Student: The starting design is an 88-residue minibinder against the bacterial UPF0235 protein JGI4_00381.

Target sequence: MRIFVKVKPNAKVEKVEKIDEVHFVVSVKAPPVEGKANEALIKLLSDYFNIPKGNIKIVSGLSSKSKIVEILKT

Starting binder: SEYARILARLLRMLAIQGEDEFSPRFMEKIREAREALRRGEKKAIEILREALKEASEEEKEEFLETLFQFTGMNRELYEELARRLLGQ

Modelled complex:
Amino acid sequence: MRIFVKVKPNAKVEKVEKIDEVHFVVSVKAPPVEGKANEALIKLLSDYFNIPKGNIKIVSGLSSKSKIVEILKT
Amino acid sequence: SEYARILARLLRMLAIQGEDEFSPRFMEKIREAREALRRGEKKAIEILREALKEASEEEKEEFLETLFQFTGMNRELYEELARRLLGQ
């Protein structure tokens, strides 16, 4: 399953906001340094979908706020 | 309507992105369009057309990219909506 994520870095509160089944806004406390924000994004989505981090892959937009993320289900 | 559903979801995402991504003036237009959409898509499109005329190239590109994603990457639907929003 592929979803579209807009990332808000430097947030005061971390959260996942669902727009619809495939569109999300994810707020992370991490700075917009790509490695840090991406790690926080994967962790938050792992908790949100209740799946292992290894099942979450950032497919596109590793250097931007708009990301395409692949969710591998059982 | 399909246009109204697409616009409602698009505008909600843009409102959540907020002034971190968009100027205060552009965000005011986004909020205005969201309220107008409750009464129908025609007024909302008029407001958004004005907003896009005044938007920076970066704001316009982000809006249109987000629009394409909410059409499900349907090029025909995207182009039709984009044409109405750009006044063509």

How does it sit?

Tutor: Two helices form most of the interface. On binder helix 1, Arg12, Met13, Ile16 and Gln17 cover a patch including target Lys6, Ile19, His23 and Val25. On helix 4, Glu62 and Thr66 engage target Lys6, while binder Gln69 and Phe70 rest on target Phe4 and His23, respectively. In the binder's loops, Glu21 forms a salt bridge with target Lys65, and Met73 touches target Phe4. Every structure and outcome here is computed, not measured in an experiment.

Student: The first round changes binder Gln69 to Val. The glutamine lies against target Phe4. What happens?

Tutor: Predicted affinity falls, so the start remains the working design. The variant cannot be placed reliably, leaving no contacts to explain why.

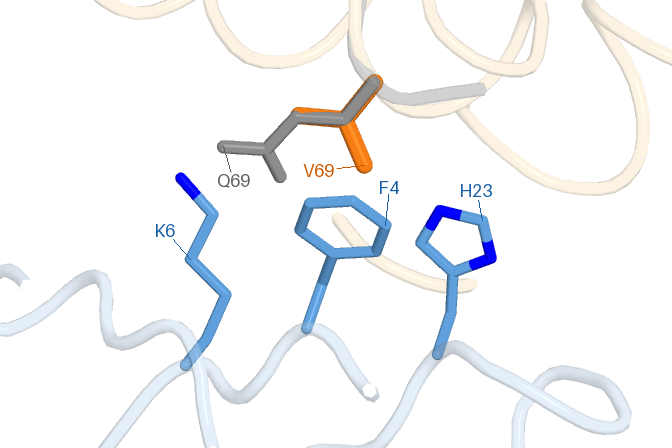
Gln69 to Val, overlaid on the earlier pose, with the old side chain gray, the new one orange, and target Phe4, Lys6 and His23 blue. Throughout, dashed lines are the polar contacts of just the one model drawn; some don't hold up in repeat predictions, and the text doesn't count them.

Student: What about binder Arg9 to Gly, where the arginine only grazes target Ile19 and Asp20?

Tutor: The modelled interaction gets stronger, and the edit is kept. Glycine just brushes target Ile19, and binder Ile16 loses contact with target Glu17. Perhaps the long arginine gets in the way, but the contacts don't establish that.

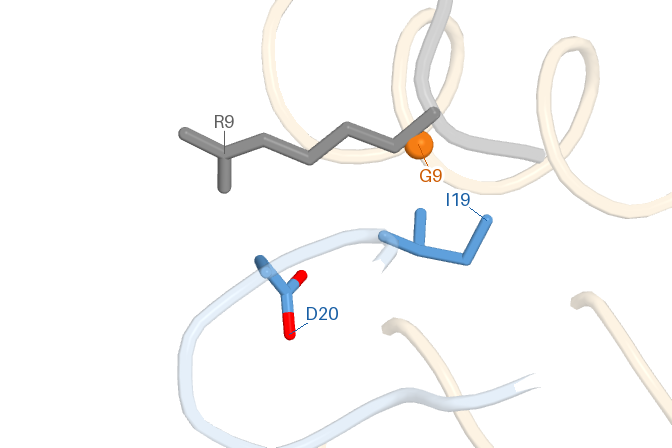
Arg9 to Gly, beside target Ile19 and Asp20.

Student: Next come two binder edits, Ile16 to Ala and Glu62 to Asp. The isoleucine touches target Ile19 and Val25, and its backbone hydrogen-bonds to target Lys8. The glutamate pairs with target Lys6.

Tutor: Predicted affinity rises, and both join the working design. Alanine makes only faint contacts, aspartate keeps the salt bridge, and binder Gln17 gains hydrogen bonds to target Lys6 and Lys8. Shorter side chains may let the helices settle differently, though neither edit can be credited alone.

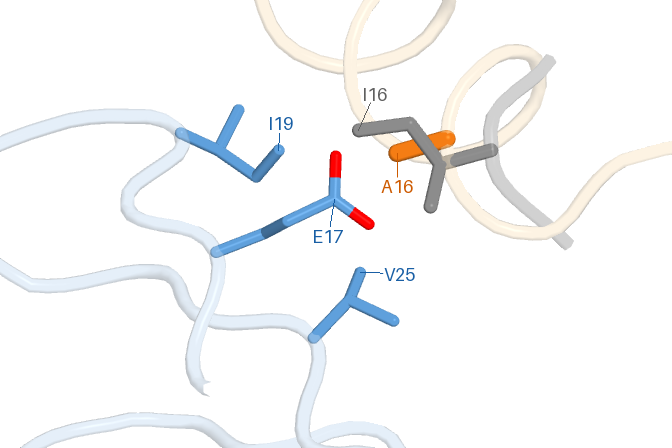
Ile16 to Ala, with target Glu17, Ile19 and Val25.

Student: Binder Phe70 leans on target His23. How does Phe70 to Leu fare?

Tutor: It weakens the modelled interaction and is dropped. Leucine still touches the histidine, but binder Gln17 loses its hydrogen bond to target Lys6. A branched aliphatic group may suit the histidine less well than a flat ring does.

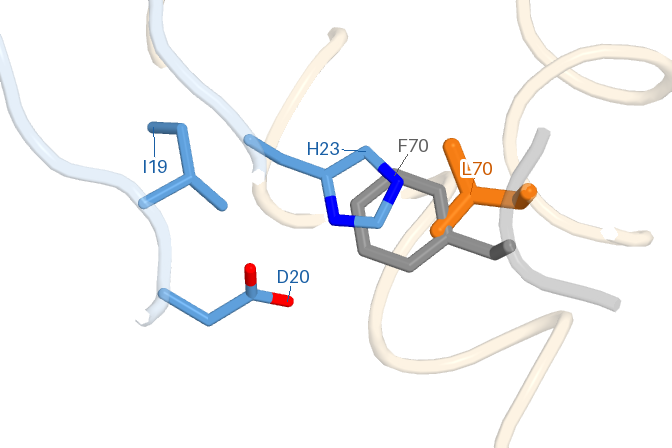
Phe70 to Leu, near target Ile19, Asp20 and His23.

Student: And binder Gln69 to Val again, now that the glutamine touches target Phe4 and Leu62?

Tutor: Predicted affinity is essentially unchanged, and glutamine stays. Valine keeps the contact with target Phe4, which binder Met13 gains and binder Met73 loses. The cost of an edit apparently depends on the surrounding sequence.

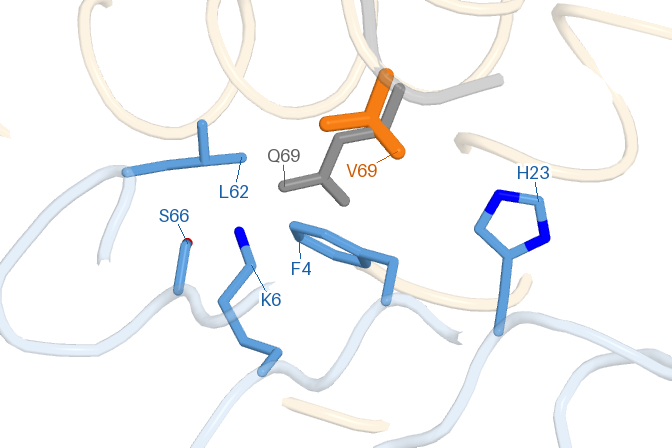
Gln69 to Val, with target Phe4, Leu62 and Ser66.

Student: What of binder Phe70 to Glu, replacing that ring against target His23?

Tutor: The modelled interaction strengthens, so Glu70 is carried forward. It lies against target Phe4 and His23 and hydrogen-bonds to the histidine, while binder Arg12 gains a salt bridge with target Asp20. Glutamate probably supplies both a short nonpolar stem for packing and an acceptor for the histidine's NH.

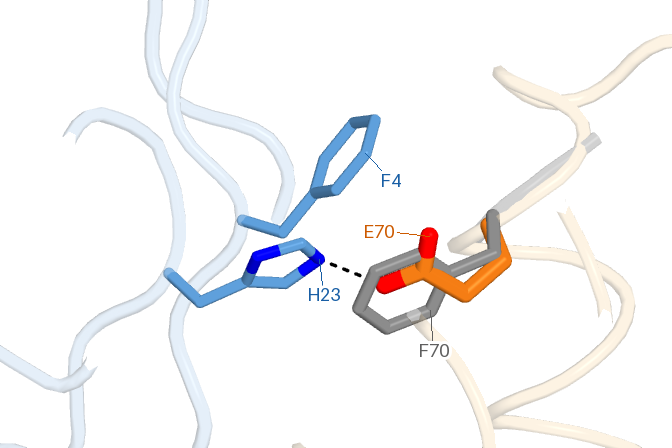
Phe70 to Glu by target Phe4 and His23, with the old binder overlaid on the new pose.

Student: Binder Gln69 now touches target Phe4, Leu62 and Ser66 and hydrogen-bonds to the backbone of target Val5 and Lys67. What does Gln69 to Leu do?

Tutor: Predicted affinity falls sharply, with no dependable pose, so the edit is discarded. Leucine's side chain cannot make those hydrogen bonds. They are absent in the design that tolerates valine, which may explain the difference.

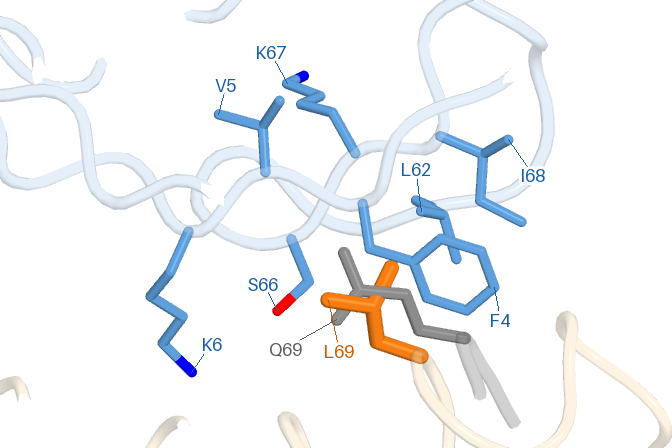
Gln69 to Leu, among target Phe4, Val5, Leu62, Ser66 and Lys67.

Student: Binder Thr66 rests against target Lys6 and hydrogen-bonds to it. How about Thr66 to Gln?

Tutor: The modelled interaction gets much weaker, and threonine stays. No clear binding arrangement emerges. Glutamine is polar too, but may be too long for this spot.

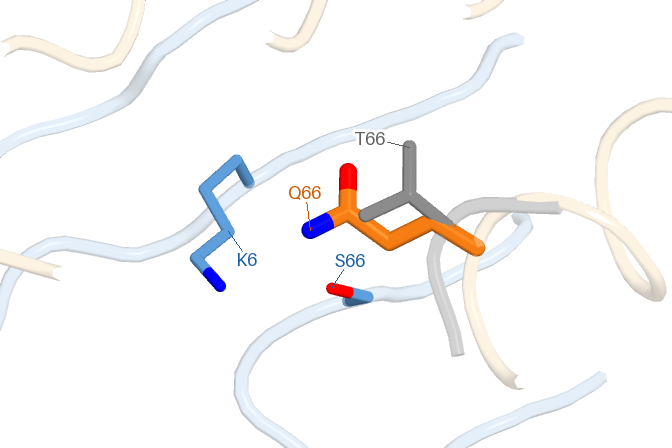
Thr66 to Gln, beside target Lys6 and Ser66.

Student: Then binder Glu70 to Asp, where the glutamate touches target Phe4 and hydrogen-bonds to target His23?

Tutor: There is a large fall in predicted affinity, and the edit is left behind. The binder's placement becomes uncertain. Aspartate has the same charge but one carbon fewer, so reach probably matters.

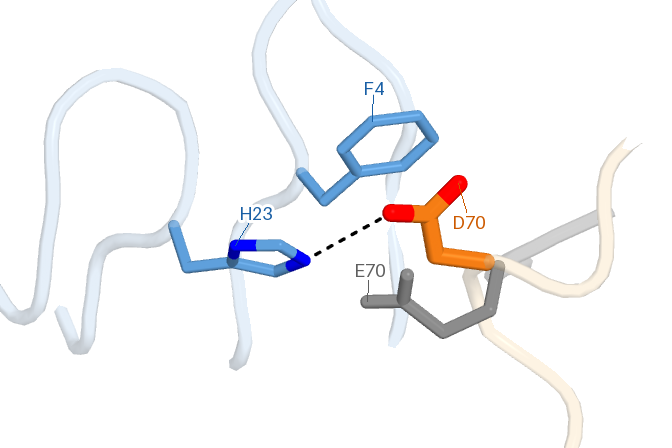
Glu70 to Asp, with target Phe4 and His23.

Student: And binder Glu70 to Met, starting from those same contacts?

Tutor: The modelled interaction is far weaker, so glutamate remains. Methionine touches target His23 without the hydrogen bond or the contact with target Phe4, and binder Arg12 loses its salt bridge. This position seems to want length and a polar tip together.

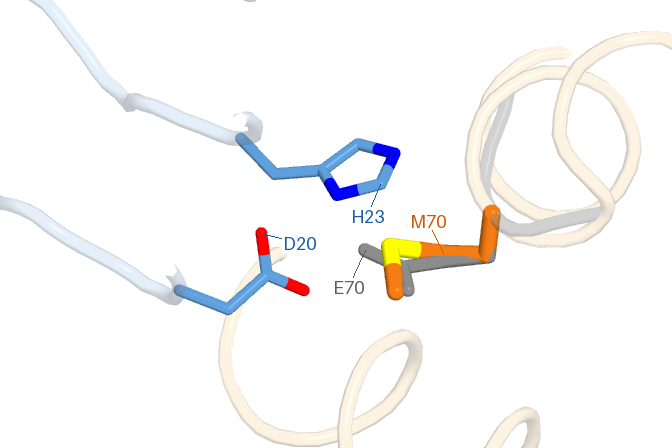
Glu70 to Met near target Asp20 and His23, with the old binder overlaid on the new pose.

Student: Binder Asp62 forms salt bridges with target Lys6 and Lys65. What follows from Asp62 to Tyr?

Tutor: Predicted affinity drops steeply, and the working design keeps aspartate. The variant has no trustworthy pose. A bulky neutral ring presumably cannot replace a negative charge beside two lysines.

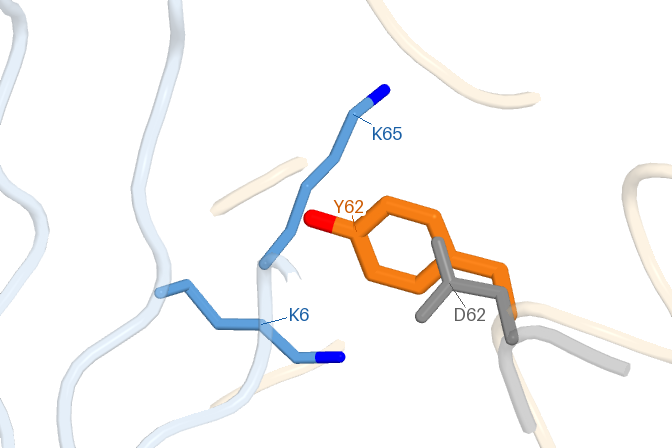
Asp62 to Tyr, with target Lys6 and Lys65.

Student: On helix 1, binder Gln17 lies along target Lys6. What about Gln17 to Phe?

Tutor: That greatly weakens the modelled interaction and is not kept. Phenylalanine touches target Lys6 and Lys8, with a backbone hydrogen bond to the latter, but binder Glu21 loses its salt bridge to target Lys65, and binder Gln69 and Met73 lose some packing. Accommodating the ring may disturb the wider interface.

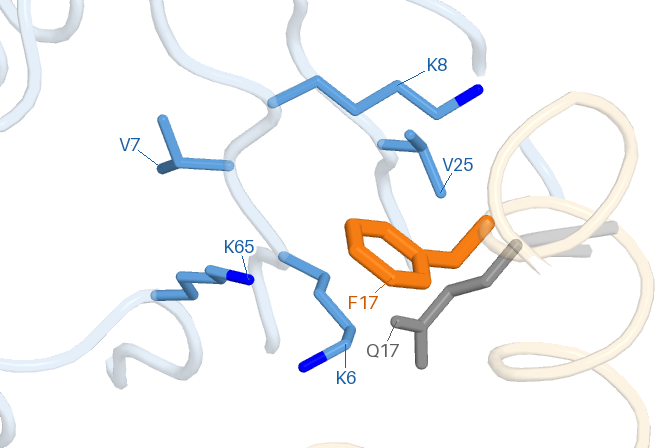
Gln17 to Phe, near target Lys6, Lys8 and Lys65.

Student: This round combines binder Gly9 to Gln and Thr66 to Trp. The glycine skims target His23, and the threonine hydrogen-bonds to target Lys6.

Tutor: Predicted affinity falls a long way, and neither edit is retained. No reliable complex emerges. Tryptophan may crowd the lysine, consistent with the earlier glutamine result there, but either edit could be responsible.

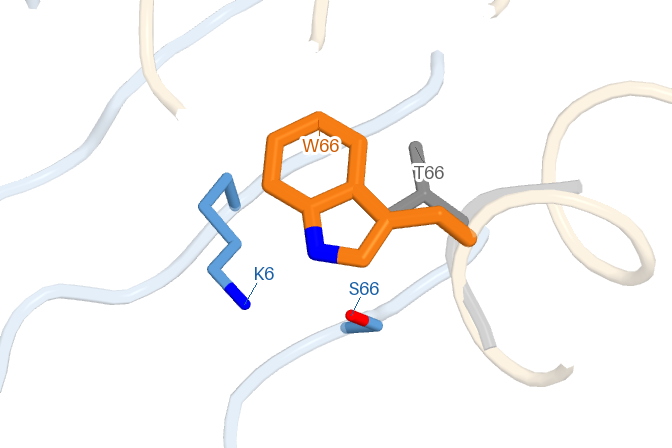
Thr66 to Trp, beside target Lys6 and Ser66.

Student: Binder Ala16 sits against target Ile19. What does Ala16 to Ser do?

Tutor: The modelled interaction gets weaker, so alanine stays. Serine keeps the same contact, which offers no direct explanation. Its hydroxyl may be poorly suited to a nonpolar neighbour.

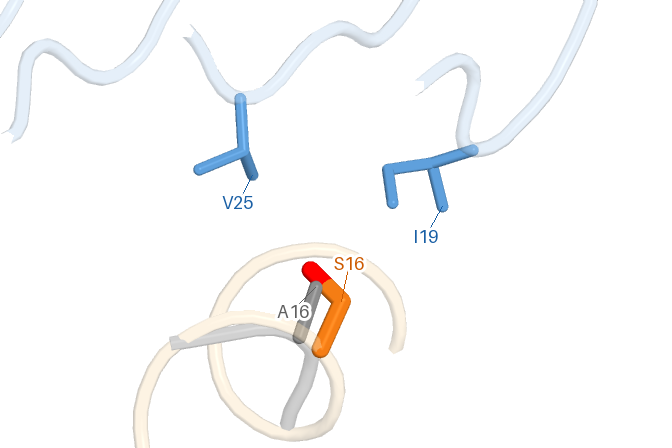
Ala16 to Ser, with target Ile19 and Val25.

Student: And binder Met13 to His? The methionine touches target Phe4, Lys6 and His23.

Tutor: Predicted affinity falls heavily, and the edit is set aside. The binder finds no convincing position. A rigid, polar ring probably cannot follow this surface as flexible methionine does.

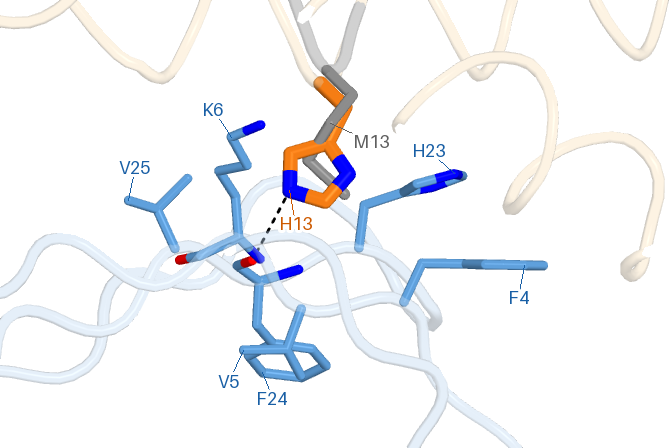
Met13 to His, among target Phe4, Lys6, His23 and Val25.

Student: Binder Met73, in a loop, touches target Gly61, Leu62 and Ile68. How does Met73 to Ala fare?

Tutor: The modelled interaction gets stronger, and the edit enters the working design. Alanine hardly reaches target Ser60 and Ile68, but binder Glu65, Thr66 and Gln69 gain hydrogen bonds to target Ser64, Ser66 and Ser60, respectively. Other contacts go, including binder Gln69 with target Phe4. Removing bulk may let helix 4 settle against the serines.

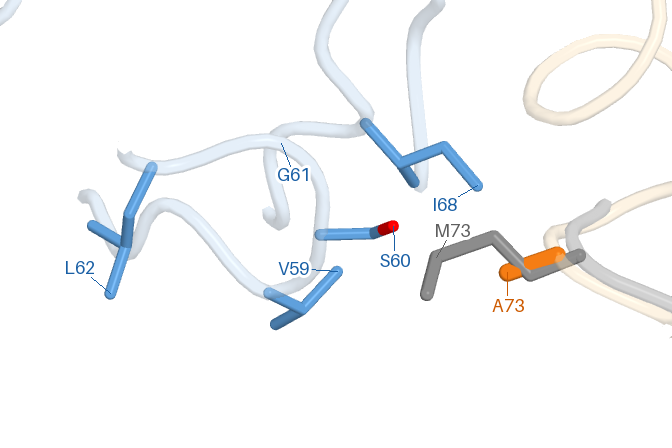
Met73 to Ala, near target Ser60, Gly61, Leu62 and Ile68.

Student: Which design is best overall?

Tutor: The one combining Arg9 to Gly, Ile16 to Ala, Glu62 to Asp, Phe70 to Glu and Met73 to Ala. Its predicted affinity is far above the start's, and its interface is modelled with confidence.

Final binder: SEYARILAGLLRMLAAQGEDEFSPRFMEKIREAREALRRGEKKAIEILREALKEASEEEKEDFLETLFQETGANRELYEELARRLLGQ

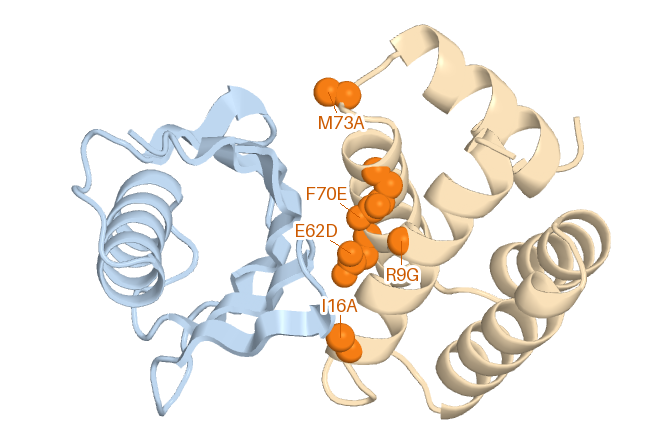
The final complex, with the target pale blue, the binder pale orange and the changed side chains as orange spheres.

Student: So what does this target want from a binder?

Tutor: The predictions favor polar partners around target Lys6: a carboxylate at binder position 62, a compact hydroxyl at 66 and an amide at 17. They also favor binder Glu70 reaching target His23, and binder Gln69 hydrogen-bonding to target Ser60 and the nearby strand backbone. Flexible binder Met13 and small Ala16 supply nonpolar packing, while binder Arg12 and Glu21 pair with target Asp20 and Lys65.

Small residues appear to suit binder positions 9 and 73. The predictions argue against aromatic rings at 13, 17 and 62, longer side chains at 66, a hydroxyl at 16, leucine at 69, and a shorter acid or nonpolar side chain at 70.